The target is the transcriptional regulator MntR from Alphaproteobacteria: MTEHDTPPTEISPTEQAGRFARAREKQSMAILEDYVEMIGDLIAMHGEARVADIAERMGVAHPTATKAVARLKREGLATSRPYRGVFLTDKGEALANWVRVRHRTVVDLLIAVGVPQETAEADAEGIEHHVSRRTLKAFEAYLTDK

The starting binder is an antibody Fv: VH: QVQLQESGPGLVKPSETLSLTCTVSGGRRFFSIDYWGWIRQPPGKGLEWIGSIEYSGRAGYNPSLKSRVTISVDTSKNQFSLKMNSMTAADTAVYYCARGRLSFPDDDPYGLVLYVDYWGQGTLVTVSS VL: QSALTQPPSVSGAPGQRVAISCTGSSANIGKDVSVHWYQQLPRTAPKLLIYGNKNRPSGVPDRFSGSQSGTSASLVITGLQPEDEADYFCQSYTHGKLHLVFGTGTKVTVL

Here is the predicted structure of the unmutated complex.
């Protein structure tokens, strides 16, 4: 097959812009998911999630974490209380649980194919946002009693 | 198939602590997506969820029982346990250990399906002087 | 900790159809929270009968079916058999909390 002899199909500027916009939205959603998961973890471990602790664990400056929390509030995923820190709404807790289950499913799959625990945790962080629902269900099926 | 077996005392004195262990055998033992739980049933009555724990040690408890219940997991022994303090006659029940399944539904983008797919045979715990 | 509401009992003759309702709040039954059903034969542990509103595990006869609409779910038994005489419990969870919530239970009597 001689791919080099066929001119590439031209994408309209509108179509090309649309593809980049969808990619930016996916990255933006991934960031939102990471913050929701982190807040859920902090509450489970420490009973509270303060913006300073969120910033430290996310590896970002305090103003960056503040902006992220404000976005979560606008999306209906989080609330905050004076002197008590950040809390998840029912919608936010549902998303945090879903993201956590996805993370654990990817980690378990990597371990099942021979990846050591620490490496599986790190690699799962890098790939989990790109794993489709169909793939997650296949991982789940592989991991269940058979 | 996964099999669950409760063990522990059948008789507990009022105000004392109940301690039960569930031994998991068969299947793939502990995965982080599974929940391991305790459910009780007073004689002639319905089912009450006590609490559940996942592989990581993250636990959830029935709010009405939370102050006196601890669930723990020992993956090296394929076991999880229930400790319930301050037992009273109202706590007399059959206690079941159970495996809960969390899975991803086809038609719900961020939903989870949470159900119990395996039950132990149950152990009667009587609280009596 | 709201229990899901079920009728205390239903009855039918062999071969007939019975239905058991399960009603909850929108936090416990809705498009984001599915309902599961368990059969408990006398003096035995409960056994999974239906999961994810309508799915039957291997070994459950097709005369058992489930559905969900709004904040209600239903278990239907067609071709009622004497061995179907048991207690039936629905189960969901509190959305966002992953706390299991059981129904009040329904005794099915085969006449």
């Amino acid at each position: 097959m001689t791919e080099h002899d066929t001119p590439p199909t031209e994408i309209s500027p509108t179509e090309q812009a649309g593809r980049f916009a969808r990619a930016r939205e996916k990255q933006s959603m991934a960031i939102l998911e990471d913050y929701v998961e982190m807040i859920g973890d902090l509450i489970a471990m420490h009973g509270e999630a303060r913006v300073a602790d969120i910033a430290e664990r996310m590896g970002v400056a305090h103003p960056t974490a503040t902006k992220a929390v404000a976005r979560l509030k606008r999306e209906g995923l989080a609330t905050s209380r004076p002197y008590r820190g950040v809390f998840l709404t029912d919608k936010g807790e549902a998303l945090a649980n879903w993201v956590r289950v996805r993370h654990r499913t990817v980690v378990d799959l990597l371990i099942a194919v021979g990846v050591p625990q620490e490496t599986a945790e790190a690699d799962a962080e890098g790939i989990e946002h790109h794993v489709s629902r169909r793939t997650l269900k296949a991982f789940e099926a592989y991991l269940t009693d058979k | 198939q996964v099999q669950l077996q409760e063990s522990g005392p059948g008789l507990v004195k009022p105000s004392e602590t109940l301690s039960l262990t569930c031994t998991v055998s068969g299947g793939r033992r502990f995965f982080s997506i599974d929940y391991w739980g305790w459910i009780r049933q007073p004689p002639g009555k319905g089912l009450e969820w006590i609490g559940s724990i996942e592989y990581s040690g993250r636990a959830g408890y029935n709010p009405s029982l939370k102050s006196r219940v601890t669930i723990s997991v020992d993956t090296s022994k394929n076991q999880f346990s229930l400790k319930m303090n301050s037992m009273t006659a109202a706590d007399t029940a059959v206690y079941y250990c159970a495996r809960g399944r969390l899975s991803f539904p086809d038609d719900d983008p961020y939903g989870l399906v949470l159900y119990v797919d395996y039950w132990g045979q149950g152990t009667l715990v009587t609280v009596s002087s | 900790q709201s229990a899901l509401t079920q009728p205390p009992s239903v009855s039918g003759a062999p071969g007939q159809r019975v239905a058991i309702s399960c009603t909850g709040s929108s936090a416990n039954i809705g498009k984001d929270v599915s309902v599961h059903w368990y059969q408990q034969l006398p003096r035995t542990a409960p056994k999974l009968l239906i999961y994810g509103n309508k799915n039957r595990p291997s070994g459950v006869p097709d005369r058992f079916s489930g559905s969900q609409s709004g904040t209600s779910a239903s278990l239907v038994i067609t071709g009622l058999q004497p061995e179907d005489e048991a207690d039936y419990f629905c189960q969901s969870y509190t959305h966002g909390k992953l706390h299991l919530v059981f129904g009040t239970g329904t005794k099915v009597t085969v006449l």

The site lies on helices of MntR, where W98, V101 and L136 offer a nonpolar surface among charged residues such as E93, R100, D108, K137 and E140. Antibody residues are always marked heavy or light and numbered sequentially along each chain; unmarked residues are the target's. Every structure here is computed, and every verdict on binding comes from a prediction of the interface, not a measurement.

What happens when CDR-H3 takes heavy L102Y, heavy F104D and heavy Y110V together? The variant ranks far lower than the start. Originally, heavy L102 rests on V101, heavy F104 on W98, V101, T105 and L136, and heavy Y110 on L95 and W98. The variant has no reliable pose to compare. Putting a charge against that nonpolar surface is a plausible cost, but any of the edits could contribute.

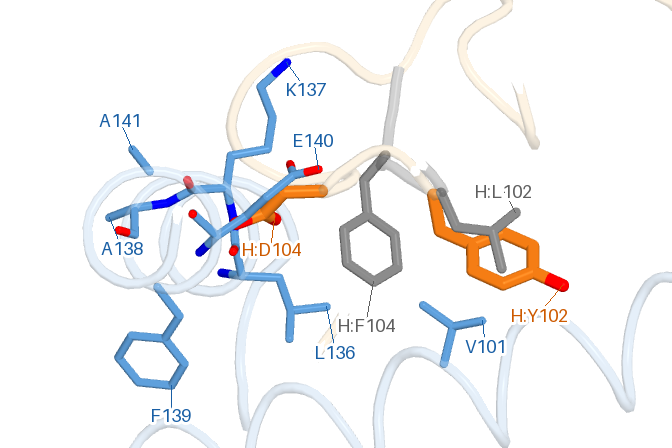
Heavy F104D and heavy L102Y are laid onto the earlier pose near V101, L136, K137 and E140, with old side chains gray, new ones orange and target residues blue. Dashes in these pictures mark polar contacts in a single prediction; the description keeps to bonds found in a majority of the models.

How does heavy F31L, in CDR-H1, fare? The ranking hardly moves, so the start stays. Phenylalanine lies against D108, and leucine keeps that contact while also reaching L143. The aromatic ring seems dispensable here.

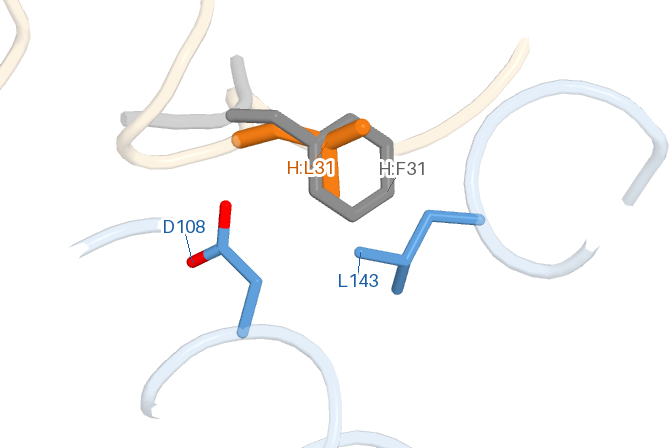
Heavy F31L is shown beside D108 and L143.

What does heavy F104I do? The modelled interaction gets weaker. Isoleucine keeps W98 and L136 and picks up R133 and E140, but gives up V101 and T105, while heavy F31 leaves D108. Being hydrophobic is apparently not enough: a short, branched side chain probably cannot cover the surface that the ring spans.

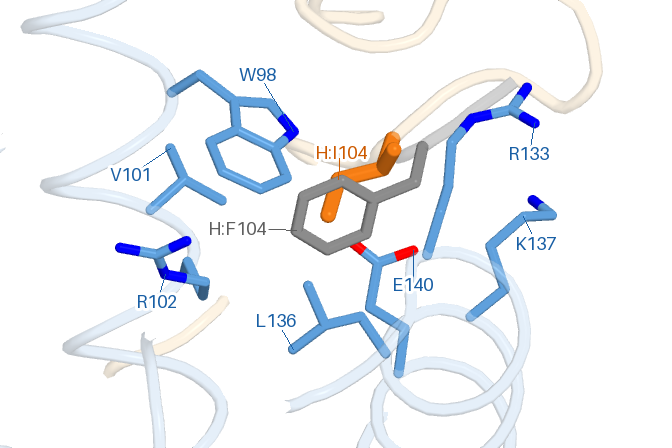
Heavy F104I is shown among W98, V101, R133, L136 and E140.

What comes of combining heavy S103R, heavy G111Y and light L98D? It is a predicted loss. Heavy position 103 still lies against E140, and heavy position 111 still only grazes W98. In CDR-L3, however, aspartate all but loses the contact that light L98 makes with N97. The backbone hydrogen bond from light G96 to N97 also goes, as do the salt bridges from light K97 to E93 and heavy R58 to D41. That casts suspicion on the light edit without isolating it.

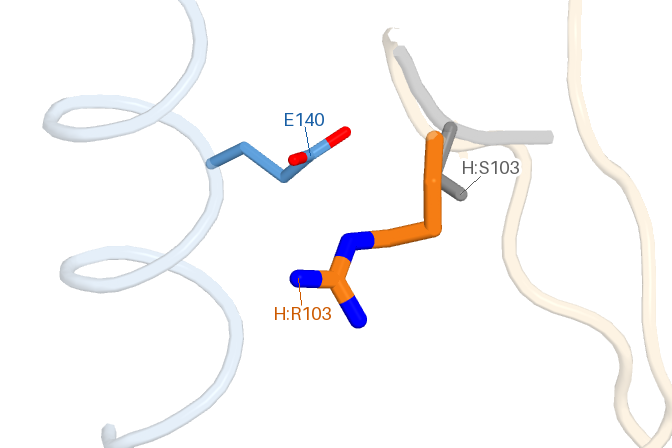
Heavy S103R is shown next to E140.

How about heavy R99S, heavy Y110F and light L98I? This variant is far less likely to bind, by the model. Beforehand, heavy R99 has no lasting contact with the target, heavy Y110 sits on L95 and W98, and light L98 sits on N97. Afterward the model cannot place the antibody with confidence, so the cause stays open. Even a residue that does not hold the target may help shape a loop that does.

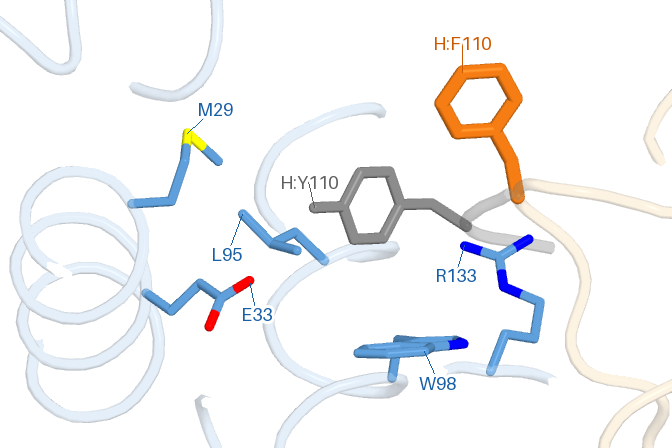
Heavy Y110F is shown with M29, E33, L95, W98 and R133.

Where does light H95F, in CDR-L3, leave the design? It ranks higher and becomes the best design so far. Histidine only brushes A94, whereas phenylalanine settles against D90, K91 and A94. The larger, less polar ring probably suits the alanine methyl group and the carbon portions of its charged neighbors.

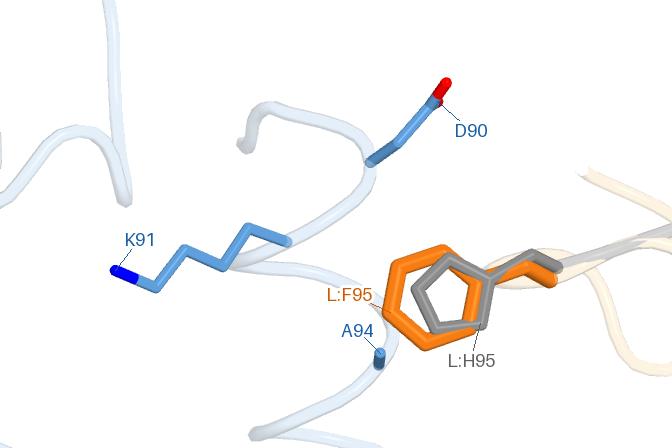
Light H95F is shown against D90, K91 and A94.

With light F95 in place, what does heavy F31L do? The prediction is again about level, and the edit is not kept. Both side chains lie against L143. Heavy S103 loses its contact with E140 and heavy D108 its backbone hydrogen bond to R133, at no evident cost.

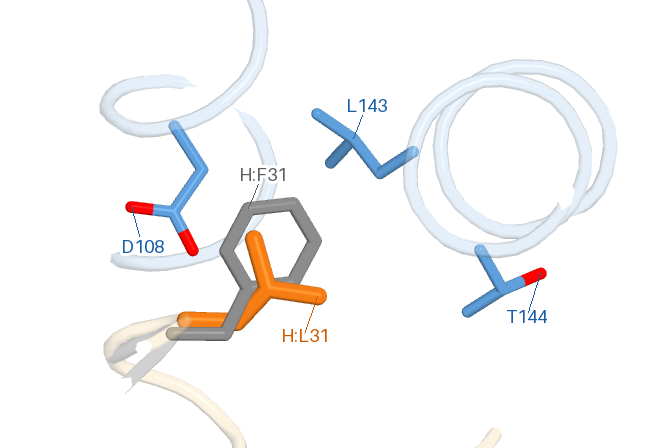
Heavy F31L is shown near D108, L143 and T144.

What if CDR-H3 takes heavy G111T and heavy L112I? The modelled interaction is essentially unchanged, and neither edit carries forward. Threonine skims W98 as glycine does. Isoleucine holds N97 and W98 but drops V101, while heavy D106 gains packing against K137. These small shifts may offset each other.

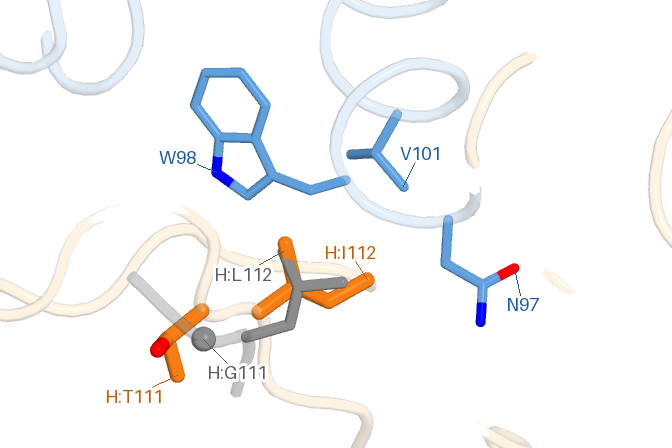
Heavy L112I and heavy G111T are shown with N97, W98 and V101.

How does heavy S32R, in CDR-H1, compare? It ranks about the same, so serine stays. Serine hydrogen-bonds to D108 and the backbone of R104. Arginine trades some of that bonding for salt bridges to D108 and E121 and contact with V107, while light K97 stops packing against E93. New salt bridges need not bring a net benefit, perhaps because a long, charged side chain must give up water and freedom to form them.

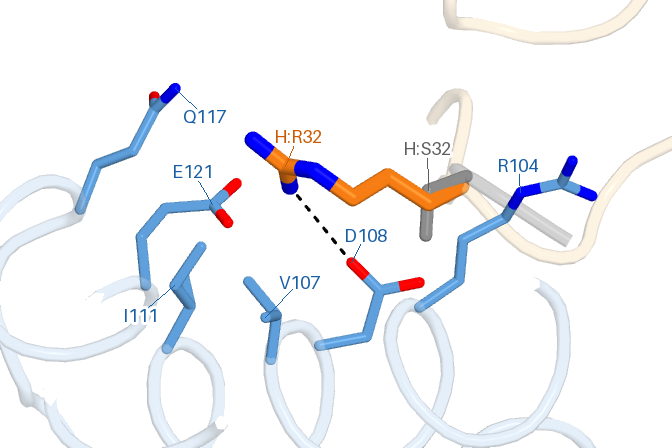
Heavy S32R is shown among R104, V107, D108 and E121.

What follows from heavy Y35E with heavy S103K? The pair gives a predicted gain, and both join the best design so far. The contacts do not explain why. Heavy position 35, in CDR-H1, has no stable contact before or after, lysine lies against E140 as serine does, and heavy L102 loses V101. A positive charge near E140 might help, but arginine at that position belongs to an earlier losing variant, and neither edit is tested alone.

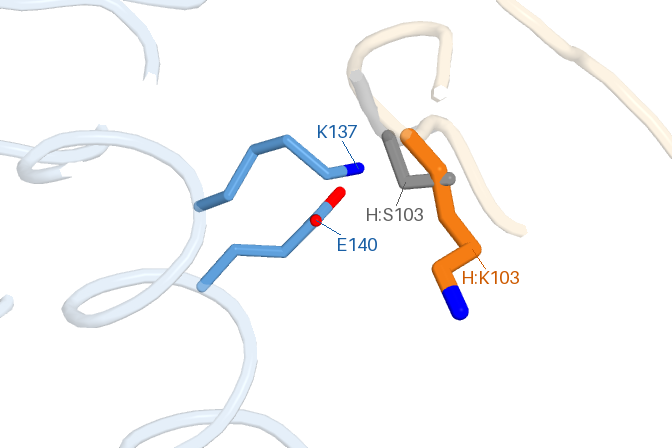
Heavy S103K is shown beside K137 and E140.

What is the effect of heavy F31I? There is no clear predicted gain or loss, and the edit is left behind. Phenylalanine now rests on L143 and T144, while isoleucine only grazes D108 and L143; heavy P109 gains a backbone hydrogen bond to W98. Close packing at heavy position 31 appears to matter little.

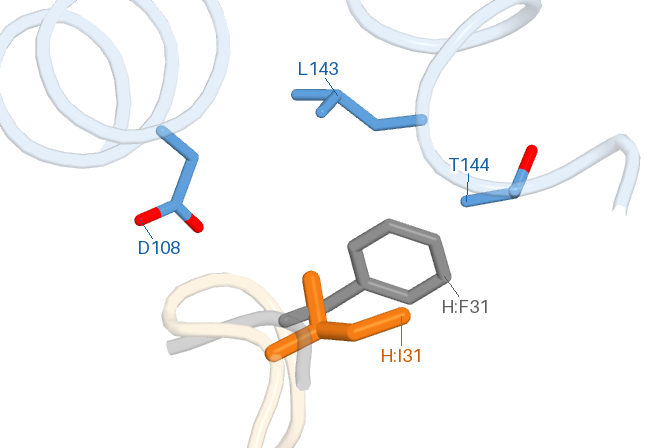
Heavy F31I is shown with D108, L143 and T144.

How do heavy R28D and light G96L fare together? The modelled interaction gets much weaker. Heavy position 28 gives up only a faint contact with K146. The new leucine keeps the backbone hydrogen bond to N97 and reaches D90, but light F95 loses D90 and K91. Heavy F104 also loses R102, though heavy Y110 gains W98. Leucine may crowd out the neighboring ring, although the charge reversal in CDR-H1 could also contribute.

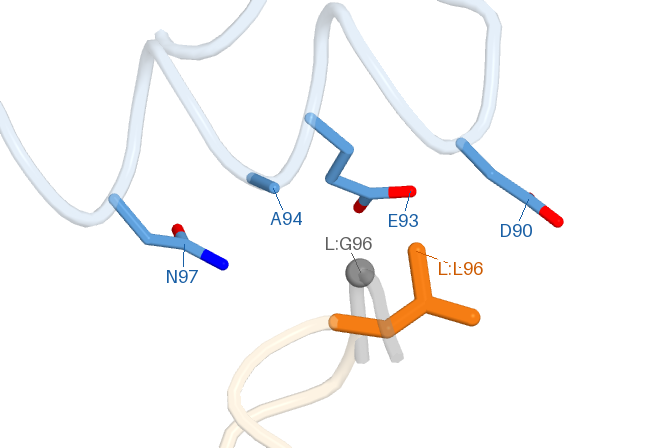
Light G96L is shown near D90, E93, A94 and N97.

What about heavy K103T, heavy Y110R and light G96S? The variant ranks lower. Threonine hydrogen-bonds to E140, and serine adds a hydrogen bond to D90 and packing on D90 and E93. Arginine finds no lasting contact where tyrosine, in the best design so far, brushes R133. Meanwhile light F95 loses K91, heavy F104 loses R102, and heavy S32 loses its backbone bond to D108. The new polar contacts seem not to repay what is disturbed.

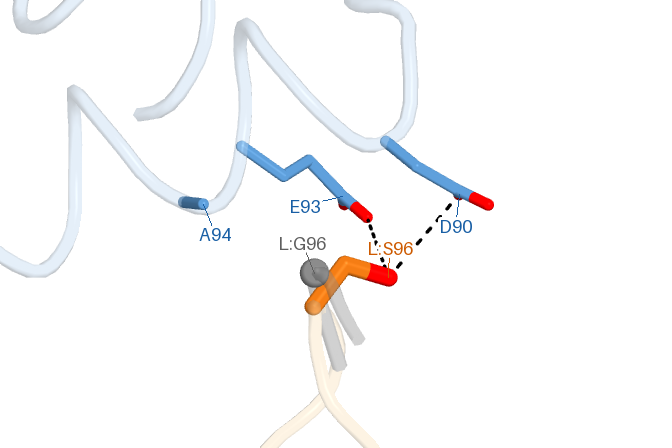
Light G96S is shown with D90, E93 and A94.

Where do heavy R29K, heavy I33M and heavy L112I lead? The variant is less likely to bind, by the model. Heavy position 29 stays off the target, methionine shifts the contact at heavy position 33 from R104 to T105, and isoleucine gives up N97. Heavy E35 gains a salt bridge to R104 and new backbone bonds appear, but heavy E54 loses its bridge to R100 and light F95 loses K91. No single edit can be blamed.

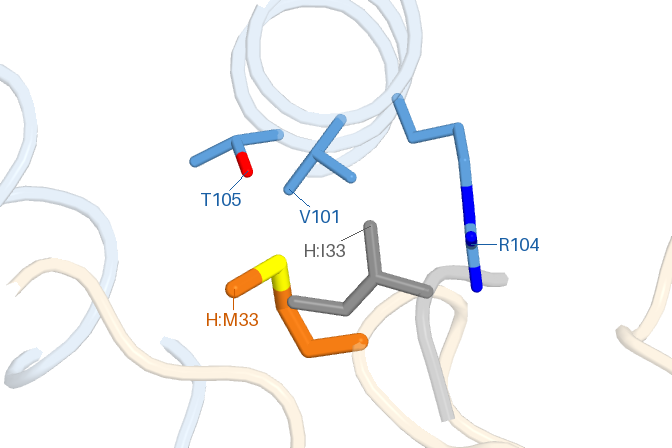
Heavy I33M is shown beside V101, R104 and T105.

What happens with heavy F31L, heavy P105D and heavy D108R? The modelled interaction gets stronger, making this the best design so far. Leucine keeps L143 and T144. Both edited CDR-H3 positions go from grazing R133 to forming backbone hydrogen bonds with it. Heavy P109 bonds to W98, heavy L102 regains V101 and heavy R29 reaches L143, although heavy E54 loses a bridge to R104 and heavy F104 a backbone bond to K137. Since heavy F31L alone is neutral in earlier designs, a better-seated CDR-H3 is the likelier explanation, but this variant does not separate the edits.

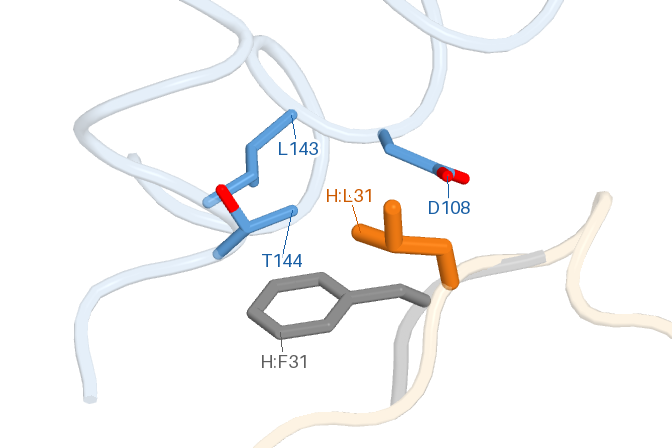
Heavy F31L is shown alongside D108, L143 and T144.

What does light L98P do? It brings a predicted loss and is not kept. Leucine lies against N97, while proline makes no lasting contact. Farther away, heavy R58 loses its bridge to D41 and CDR-H1 loses contacts with L143 and T144, though heavy F104 recovers its bond to K137. Proline's short reach and constrained backbone may alter how the whole antibody sits.

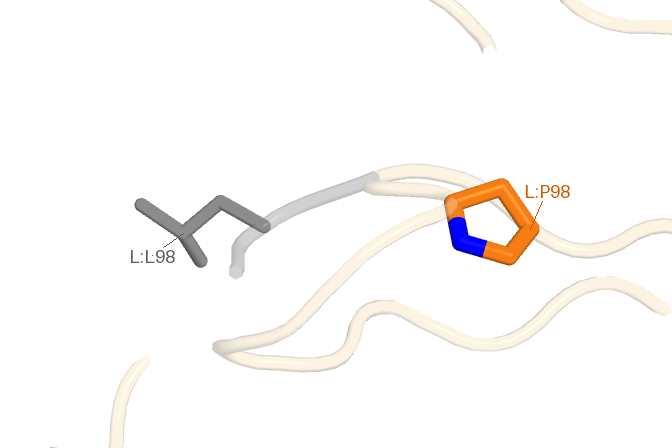
Light L98P is shown with the old binder laid onto the new pose and no target residue close enough to draw.

The best design overall carries light H95F, heavy Y35E, heavy S103K, heavy F31L, heavy P105D and heavy D108R. It ranks far higher than the start, and its interface is predicted with confidence.

Its sequence is: VH: QVQLQESGPGLVKPSETLSLTCTVSGGRRFLSIDEWGWIRQPPGKGLEWIGSIEYSGRAGYNPSLKSRVTISVDTSKNQFSLKMNSMTAADTAVYYCARGRLKFDDDRPYGLVLYVDYWGQGTLVTVSS VL: QSALTQPPSVSGAPGQRVAISCTGSSANIGKDVSVHWYQQLPRTAPKLLIYGNKNRPSGVPDRFSGSQSGTSASLVITGLQPEDEADYFCQSYTFGKLHLVFGTGTKVTVL

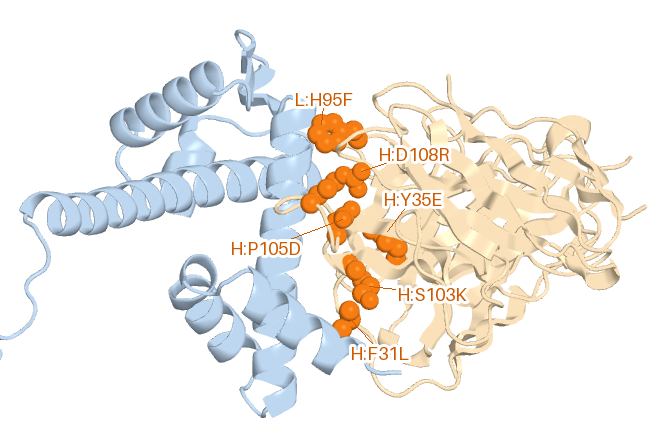
The whole final complex is shown with the target pale blue, the binder pale orange and side chains that differ from the start as orange spheres.

Against this target, the predictions favor hydrophobic cover over W98 and V101, with phenylalanine at heavy 104 supported by heavy L102, heavy Y110 and heavy L112. In CDR-L3 they favor phenylalanine at light 95 against D90, K91 and A94, with glycine at light 96 and leucine at light 98 beside N97. Polar contacts complete the modelled interface: heavy S32 with D108, heavy E54 with R100, heavy R58 with D41, heavy D106 with K137, light K97 with E93, and backbone hydrogen bonds between CDR-H3 and R133. Heavy E35 with heavy K103, and heavy D105 with heavy R108, have support only in combination, while heavy 31 accepts each hydrophobic side chain tried.

The predictions disfavor isoleucine at heavy 104 and proline at light 98. Less directly, from combined edits, they argue against aspartate at either position, replacing heavy Y110, or adding a side chain at light 96. An extra hydrogen bond or salt bridge is not expected to help if it unsettles the packing already there.